Student: The surface this nanobody covers on XisI, a protein from Cyanobacteriota, is formed mainly by two helical stretches and the loops beside them.

The target sequence is: MDNVDRYSNLIKQLLQEYASYKSLNKDIERQFVCDTKNHHYQIVNMGWQNKIRVYGCTLHLDIKDGKIWIQHNTTEIEIAEKLVNLGVPKHDIVIGFHSPFKRKFTEYAVN

The starting binder is: QGQLVESGGGLVQPGGSLRLSCADAGSSISIYILGWYRQAPGKERELVARIAPNGNTKYADFVKGRFTISRDNAKSTLYLQMNSLKPEDTAMYYCAKRPLLLPSPENDYWGQGTRVTVSA

The two are predicted to dock like this:
Amino acid sequence: MDNVDRYSNLIKQLLQEYASYKSLNKDIERQFVCDTKNHHYQIVNMGWQNKIRVYGCTLHLDIKDGKIWIQHNTTEIEIAEKLVNLGVPKHDIVIGFHSPFKRKFTEYAVN
Amino acid sequence: QGQLVESGGGLVQPGGSLRLSCADAGSSISIYILGWYRQAPGKERELVARIAPNGNTKYADFVKGRFTISRDNAKSTLYLQMNSLKPEDTAMYYCAKRPLLLPSPENDYWGQGTRVTVSA
Repeated sequence: MDNVDRYSNLIKQLLQEYASYKSLNKDIERQFVCDTKNHHYQIVNMGWQNKIRVYGCTLHLDIKDGKIWIQHNTTEIEIAEKLVNLGVPKHDIVIGFHSPFKRKFTEYAVN
Repeated sequence: QGQLVESGGGLVQPGGSLRLSCADAGSSISIYILGWYRQAPGKERELVARIAPNGNTKYADFVKGRFTISRDNAKSTLYLQMNSLKPEDTAMYYCAKRPLLLPSPENDYWGQGTRVTVSA
């Protein structure tokens, strides 16, 4: 099994499980939305809070050039550390929401 | 939905051994923190051992090297090897799995338990 397939299966399992748990606010739904052909994986929150529309991506992972890119994360989850604990080497993780310059000061891959 | 099913409990004499198994029929266990807990009559449920996806383990102090937790992700099965059993180990033994991304105890999935009785 090549790394892209292994990483895709891992991300799907993690995000499907995460989406299955009820939000503390029951008026907010958490959905796992993915494109397994182009390797885009998202958690999107949606619902209503006191007449205000809640809609947004809270977690976005890509697989790009054999590496997992963390493109967006507004959750409290340390997703890079969780991936390392599941056997993903740090050089296969890119903190995509950091500029390429800032990535040089992390333990993860620059690209 | 997955359902955890414990097995391997039974009656054993002091100093004996048992191997508990916990199978997850509904899902892979690879993304979960797994644990064994026990509850004696009239007592609160307590941790026996825990194993993380990376293989790191934690044991309760009362284990004192007598028990070994292990996981086989390919078989979706958690084990507890129990050696040098004592009467005070008599309890219902439960397995649990905890989501890695939501690791609060209230999110644990529990089995129904297997009984271990240690008596002369």

How should I read the swaps?

Tutor: Each round is compared with the current lead, the best design so far. Residues are numbered sequentially along each chain, not by an antibody scheme. All structures and outcomes here are computed predictions, with no experimental test behind them.

Student: The first round changes arginine 98 to glutamine in CDR3. Arg98 has no stable contact with the target. What happens?

Tutor: Predicted binding is greatly reduced, and the binder cannot be placed reliably. Contacts do not explain this, though Arg98 may support the shape of its loop.

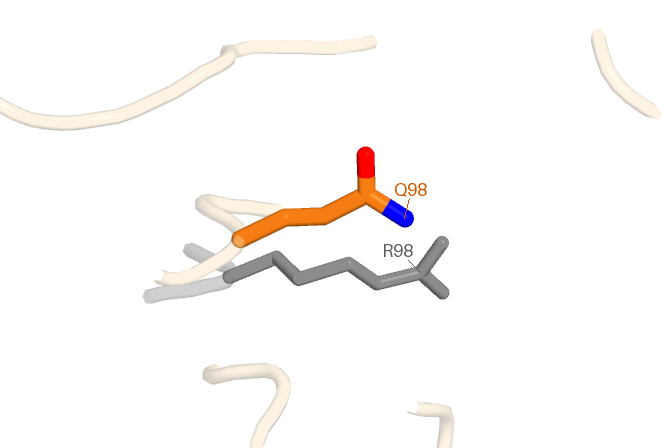
Arginine 98 to glutamine, old side chain gray and new orange; target residues, blue in close-ups, are too distant to appear here. The close-ups each come from a single predicted structure, whose polar contacts are dashed; the text follows the consensus of the predictions, so the two can differ.

Student: What about leucine 100 to glutamine? This CDR3 leucine rests against target Lys82 and Leu86, and its backbone hydrogen-bonds to Lys82.

Tutor: The design ranks far lower, with no dependable pose. A polar amide is probably a poor partner for target Leu86 and the hydrocarbon stem of Lys82.

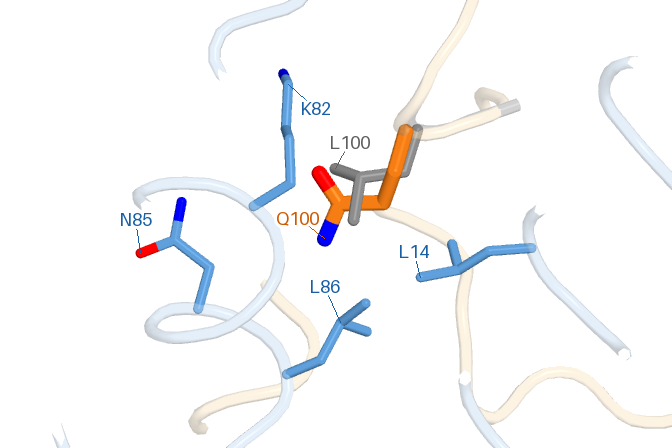
Leucine 100 to glutamine, with target Leu14, Lys82, Asn85 and Leu86.

Student: In CDR1, Tyr32 touches and hydrogen-bonds to target Glu17. How does tyrosine 32 to histidine fare?

Tutor: Predicted binding is improved, so this becomes the current lead. His32 keeps both interactions, while binder Tyr109 loses its bond to target Glu17 and its packing against Tyr21. The smaller ring may fit beside the glutamate more comfortably.

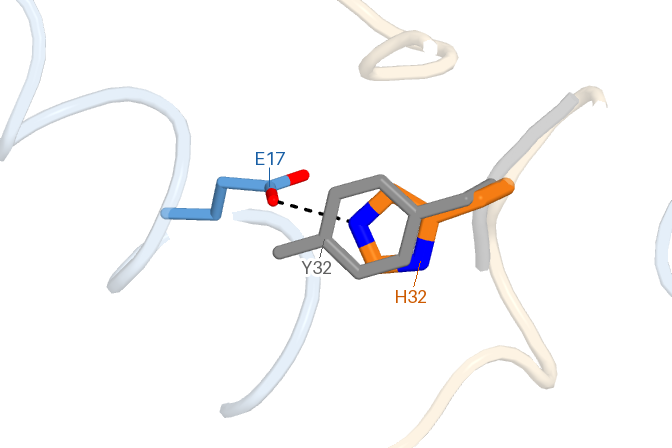
Tyrosine 32 to histidine, beside target Glu17.

Student: Next come isoleucine 31 to valine and serine 104 to glycine. Ile31 in CDR1 meets target Gln13, Leu14 and Leu86; Ser104 in CDR3 has no regular partner.

Tutor: Together they are predicted to be strongly deleterious. Val31 keeps the same partners and Gly104 has none. Binder Ser30 even gains a hydrogen bond to target Gln13, and Leu100 reaches target Leu14, so the contacts leave the drop unexplained.

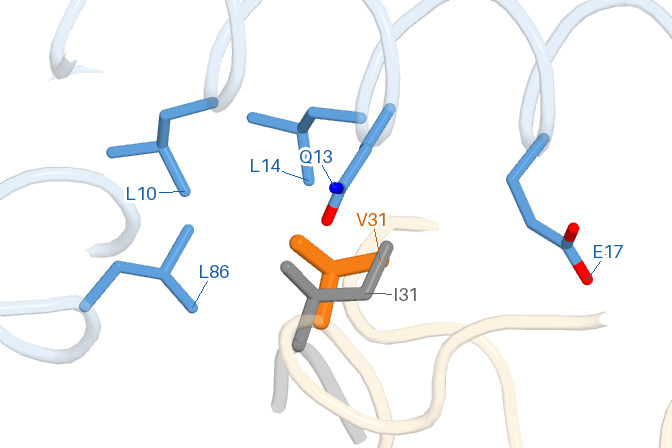
Isoleucine 31 to valine, among target Gln13, Leu14, Glu17 and Leu86.

Student: And serine 104 to glycine alone?

Tutor: Predicted affinity decreases, though less steeply. Gly104 still makes no lasting contact, while binder Tyr109 gains packing and a hydrogen bond with target Tyr21. Glycine may make CDR3 too flexible.

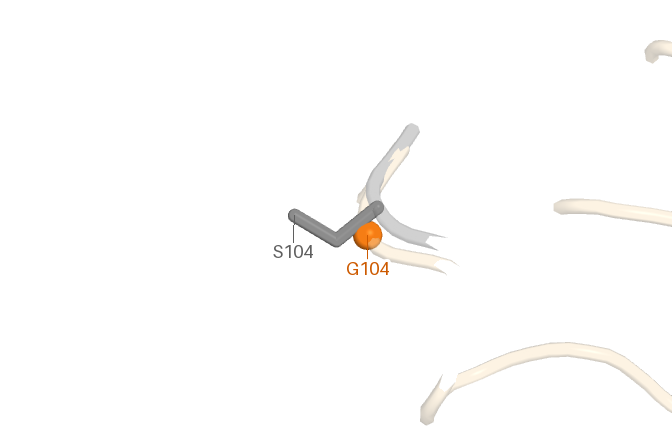
Serine 104 to glycine, with no target residue near enough to show.

Student: Suppose isoleucine 31 to valine comes with alanine 52 to leucine instead. Ala52, in CDR2, makes no consistent contact.

Tutor: This pair ranks higher, and both swaps join the current lead. Val31 adds target Glu17, and Leu52 and Leu100 both reach target Asn85. Binder Ser30 hydrogen-bonds to target Gln13, and binder Asn54 to the backbone of target Val84. The longer Leu52 may fill a gap, but neither swap is tested alone.

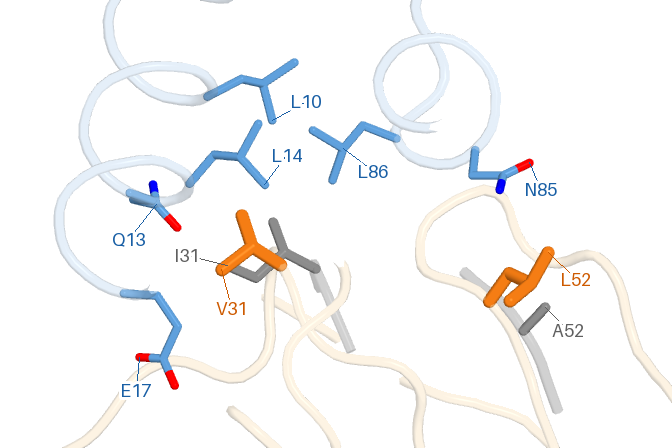
Isoleucine 31 to valine and alanine 52 to leucine, with target Gln13, Leu14, Glu17, Asn85 and Leu86.

Student: What of serine 30 to histidine with leucine 102 to tyrosine? Ser30 in CDR1 has that bond to Gln13, and Leu102 in CDR3 lies against target Tyr18 and Tyr21.

Tutor: Predicted affinity decreases sharply. His30 keeps the bond and adds packing, but Tyr102 loses target Tyr18. Binder Val31 also leaves target Glu17, and Leu101 leaves target Ile79. The bulkier tyrosine could be displacing CDR3, although the histidine may share the blame.

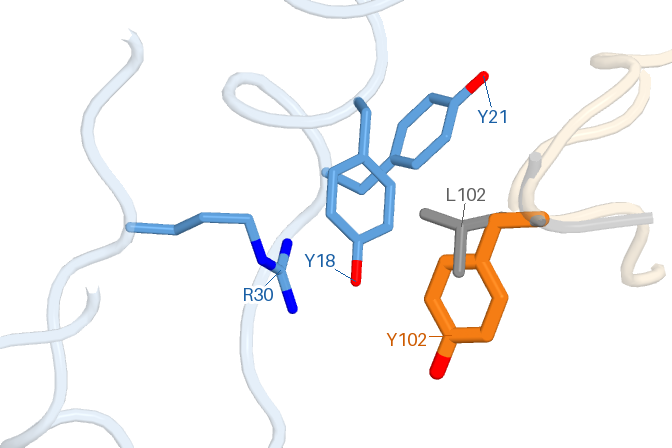
Leucine 102 to tyrosine, near target Tyr18, Tyr21 and Arg30.

Student: Binder Val31 sits among target Gln13, Leu14, Glu17 and Leu86. What does valine 31 to tyrosine do?

Tutor: Predicted binding is severely reduced. No trustworthy pose emerges, which suggests that the space between the helices is too tight for this ring.

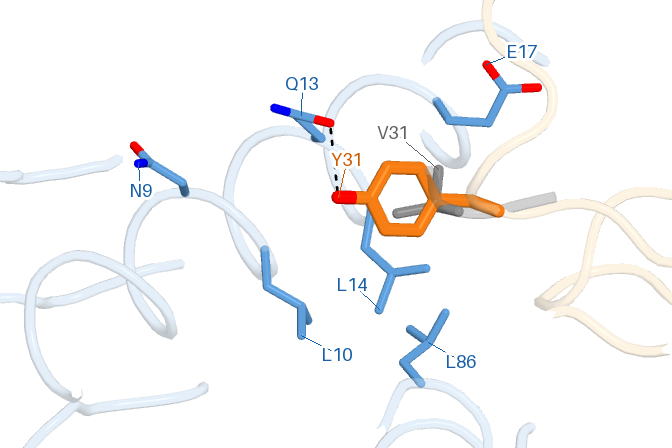
Valine 31 to tyrosine, with target Leu10, Gln13, Leu14, Glu17 and Leu86.

Student: Then serine 30 to leucine, with aspartate 108 to threonine? Ser30 bonds to target Gln13, while Asp108 in CDR3 has no persistent contact.

Tutor: The combination is predicted to be beneficial and becomes the current lead. Leu30 trades the hydrogen bond for packing against target Leu10 and Gln13, and binder Pro99 picks up target Glu17. Covering nonpolar Leu10 is a plausible gain. Thr108 finds no partner, but could contribute indirectly.

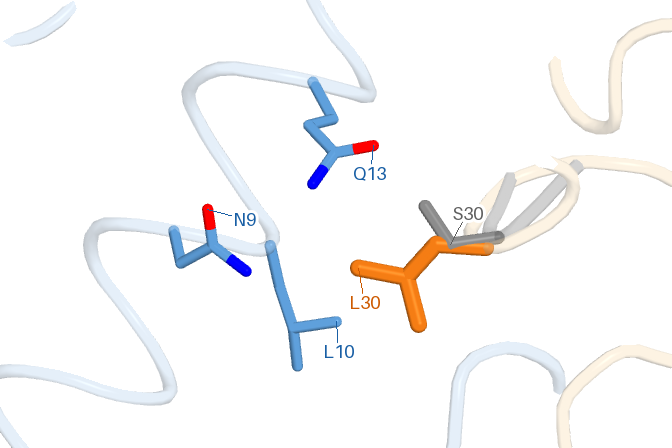
Serine 30 to leucine, beside target Asn9, Leu10 and Gln13.

Student: Binder Leu52 leans on target Asn85. How about leucine 52 to tyrosine?

Tutor: That ranks much lower. Tyr52 has no stable contact, binder Asn54 loses its bond to target Val84, and binder Val31 and Leu100 lose target Glu17 and Asn85, respectively. The ring is probably too large to settle where leucine does.

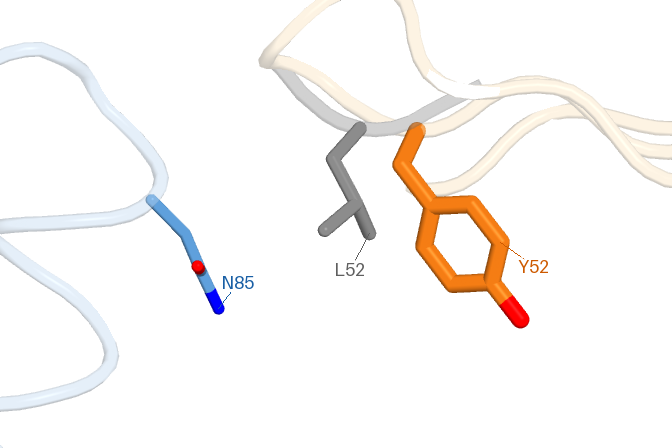
Leucine 52 to tyrosine, near target Asn85.

Student: Another round pairs asparagine 54 to serine with leucine 101 to alanine. Asn54 in CDR2 bonds to the backbones of target Val84 and Asn85. Leu101 in CDR3 nestles among target Leu14, Tyr18, Ile77, Ile79 and Lys82.

Tutor: Predicted binding is reduced. Ser54 holds Asn85 but loses Val84, Ala101 only grazes the pocket, and binder Leu100 slips off target Leu14. Both the missing bond and the underfilled hydrophobic pocket could matter.

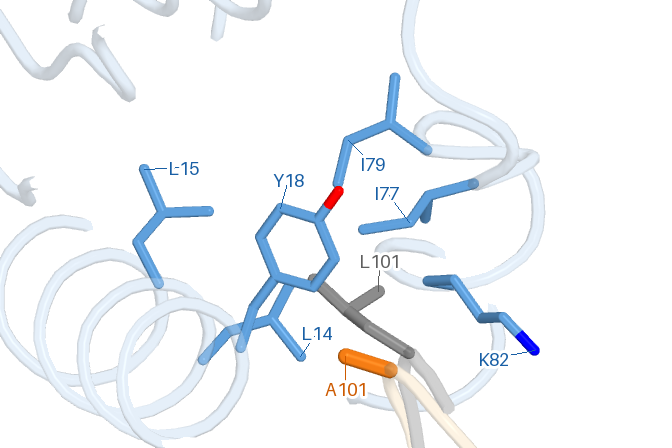
Leucine 101 to alanine, among target Leu14, Tyr18, Ile77, Ile79 and Lys82.

Student: What about serine 28 to threonine with leucine 100 to tyrosine? In the current lead, Ser28 in CDR1 hydrogen-bonds to target Gln13, and Leu100 contacts target Leu14, Lys82, Asn85 and Leu86.

Tutor: There is a large decrease in predicted affinity. Thr28 keeps its bond, but Tyr100 loses Leu14, Asn85 and the backbone bond to Lys82. CDR1 also sheds packing against target Leu10, Glu17 and Leu86. Tyrosine may wedge the surfaces apart, though its effect is not isolated.

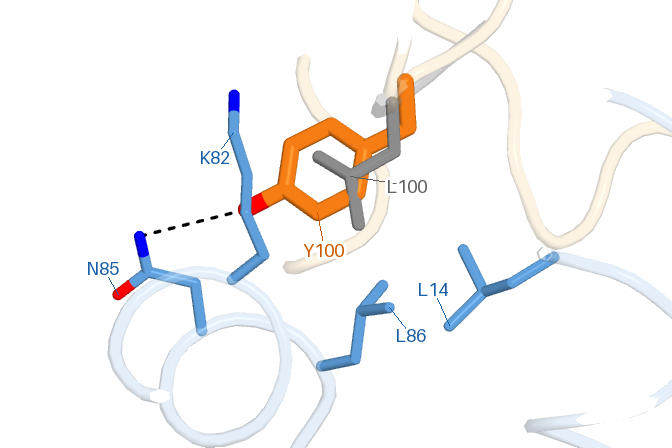
Leucine 100 to tyrosine, with target Leu14, Lys82, Asn85 and Leu86.

Student: And leucine 30 to methionine with histidine 32 to proline? Leu30 covers target Leu10 and Gln13, and His32 bonds to target Glu17.

Tutor: These are predicted to be highly deleterious. Met30 merely brushes Gln13 and Glu17, Pro32 loses contact, and binder Ser28 and Val31 give up interactions too. Proline cannot donate a hydrogen bond and restricts the backbone, so it may distort CDR1, with methionine possibly adding to the cost.

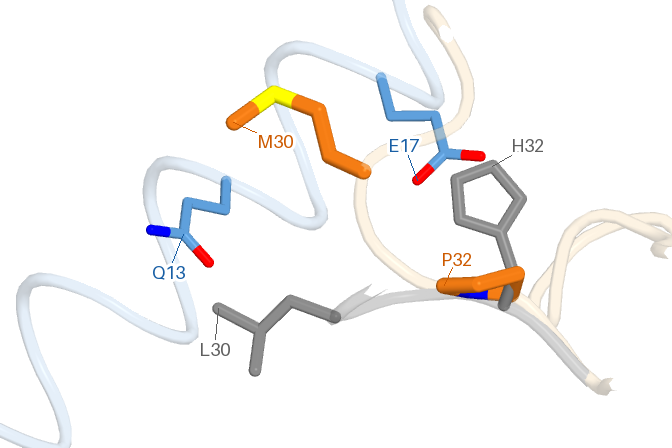
Leucine 30 to methionine and histidine 32 to proline near target Gln13 and Glu17, with the old binder overlaid on the new pose.

Student: Binder Asn54 bonds through its side chain to the backbone of target Val84. What follows from asparagine 54 to aspartate?

Tutor: The design ranks lower. Asp54 keeps target Asn85 but loses that bond, and binder Pro99 loses target Glu17. A backbone carbonyl needs a donor, which asparagine has and aspartate lacks. That probably explains it; the earlier serine may simply be too short.

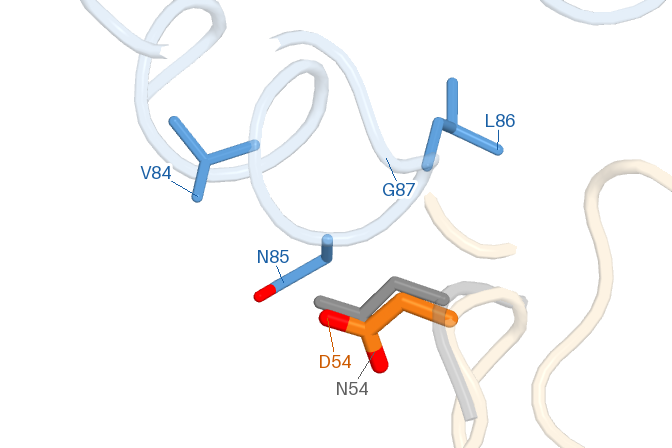
Asparagine 54 to aspartate, beside target Val84, Asn85, Leu86 and Gly87.

Student: Now take proline 53 to glutamine, in CDR2, with leucine 100 to lysine. Both old residues touch target Leu86.

Tutor: Predicted binding is drastically reduced, and the pose becomes uncertain. Both swaps put polar groups by a nonpolar patch, and lysine might also repel target Lys82. Their effects cannot be separated.

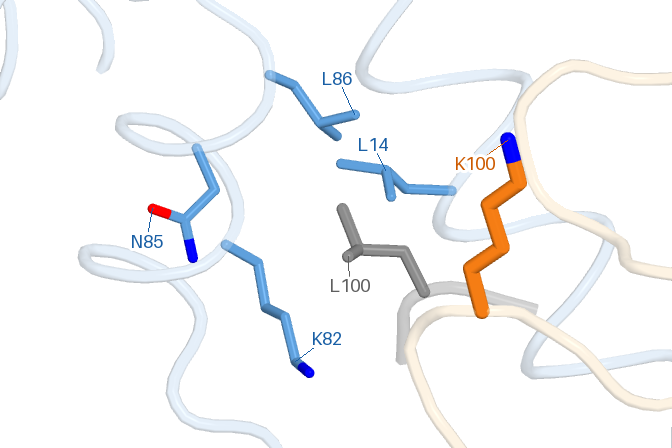
Leucine 100 to lysine, with target Leu14, Lys82, Asn85 and Leu86.

Student: How about proline 99 to asparagine with leucine 100 to phenylalanine? Pro99 in CDR3 rests on target Glu17 and Tyr21, while Leu100 spans both helices.

Tutor: This ranks far below the current lead. Asn99 hydrogen-bonds to target Glu17 and the Leu14 backbone but leaves Tyr21, and Phe100 loses Leu14. In CDR2, Leu52 loses its packing and Asn54 its bond to target Val84. The new bonds apparently cannot offset a poorer fit.

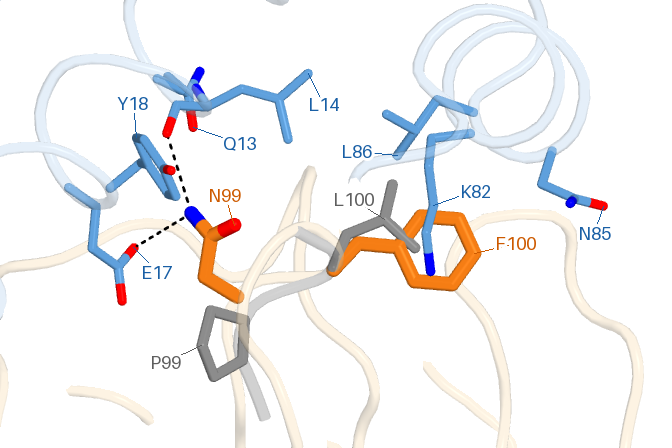
Proline 99 to asparagine and leucine 100 to phenylalanine, with target Leu14, Glu17, Lys82 and Leu86.

Student: Back at the contact with target Asn85, what does leucine 52 to aspartate do?

Tutor: Predicted affinity decreases substantially. Asp52 scarcely reaches Asn85, and binder Leu100 loses it. Binder Asn54 gains a backbone bond to Asn85 but loses target Val84. Taken with the tyrosine result, this suggests that the position suits a medium-sized nonpolar side chain.

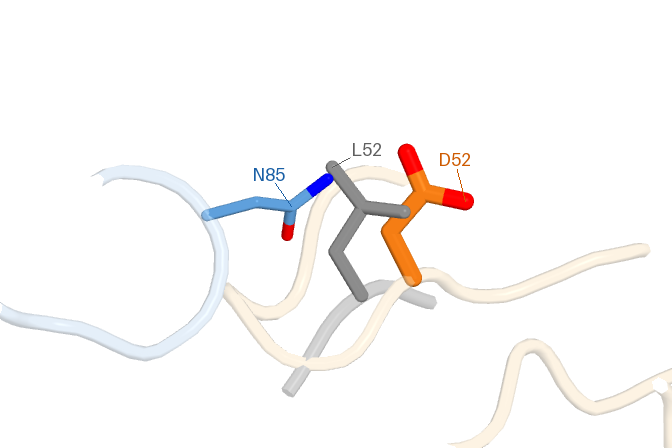
Leucine 52 to aspartate, near target Asn85.

Student: Consider valine 31 to phenylalanine with asparagine 107 to leucine. Val31 lies between the target helices, and Asn107 in CDR3 touches target Tyr21.

Tutor: The pair is predicted to be very deleterious. Phe31 adds target Leu10, and binder Leu101 and Leu102 reach target Tyr21 and Glu76, respectively. However, Leu107 loses contact, as do binder Ser28 and Leu30. The ring may crowd out its CDR1 neighbours, though either swap could be costly.

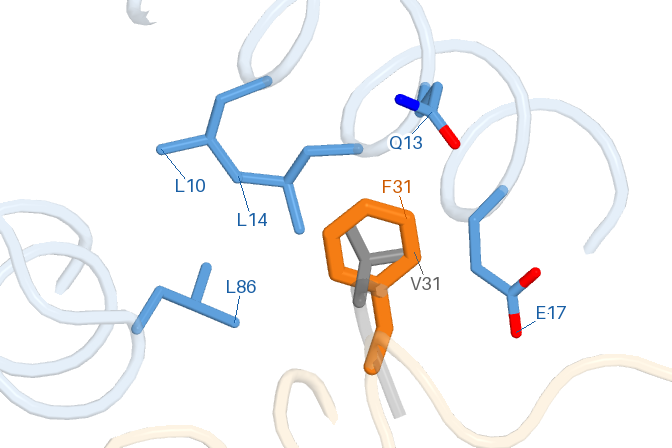
Valine 31 to phenylalanine, among target Leu10, Gln13, Leu14, Glu17 and Leu86.

Student: What if leucine 30 to serine and valine 31 to isoleucine restore two starting residues? The present pair covers target Leu10, Gln13, Leu14, Glu17 and Leu86.

Tutor: Predicted binding is reduced. Ser30 only skims Gln13 and Ile31 misses Glu17. Binder Ser28 also loses its bond, and Leu100 its contact with target Asn85. Leucine and valine together seem to fit this helix better.

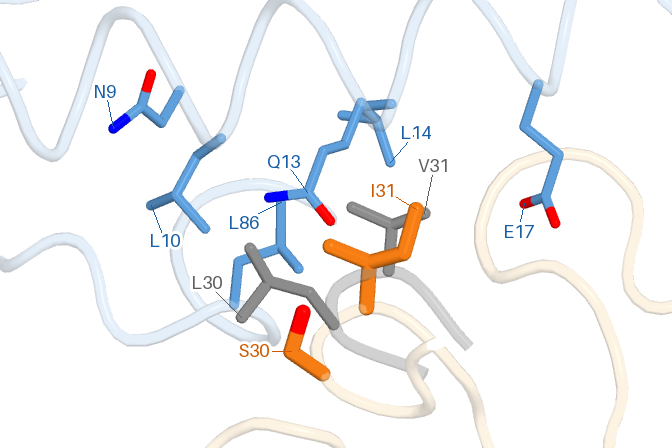
Leucine 30 to serine and valine 31 to isoleucine, with target Leu10, Gln13, Leu14, Glu17 and Leu86.

Student: Which design comes out best overall?

Tutor: The one from round nine, which ranks far higher than the start and has a confidently predicted interface. It carries serine 30 to leucine, isoleucine 31 to valine, tyrosine 32 to histidine, alanine 52 to leucine and aspartate 108 to threonine.

Its sequence is: QGQLVESGGGLVQPGGSLRLSCADAGSSILVHILGWYRQAPGKERELVARILPNGNTKYADFVKGRFTISRDNAKSTLYLQMNSLKPEDTAMYYCAKRPLLLPSPENTYWGQGTRVTVSA

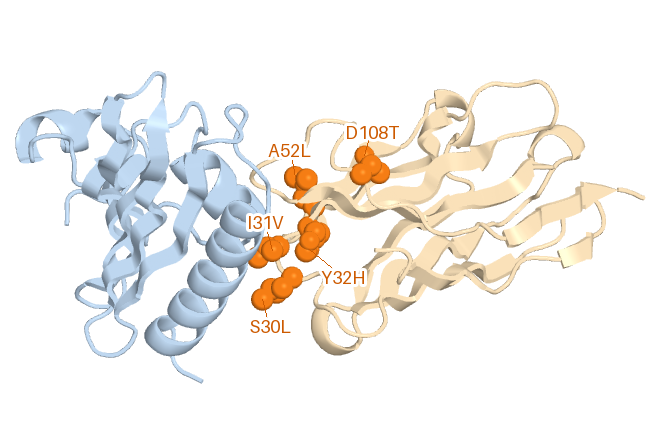
The whole final complex, with the target pale blue, the binder pale orange and side chains that differ from the start as orange spheres.

Student: So what does this target want from a binder?

Tutor: The predictions favor an aliphatic core in CDR3: Leu100 across target Leu14, Lys82 and Leu86, Leu101 in the pocket by target Tyr18, Ile77 and Ile79, and Leu102 against target Tyr18 and Tyr21. In CDR1 they favor leucine at 30 over target Leu10, compact valine at 31, and histidine at 32 bonding to target Glu17. In CDR2 they favor leucine at 52 against target Asn85, with Pro53 retained and an amide donor at 54 for the backbone of target Val84.

They also favor keeping binder Arg98 and Ser104, despite their lack of stable contacts. Although several lessons rest on paired swaps, the predictions argue against aromatic rings at binder positions 31, 52, 100 and 102, polar or charged residues at 100, aspartate at 52 or 54, and proline at 32.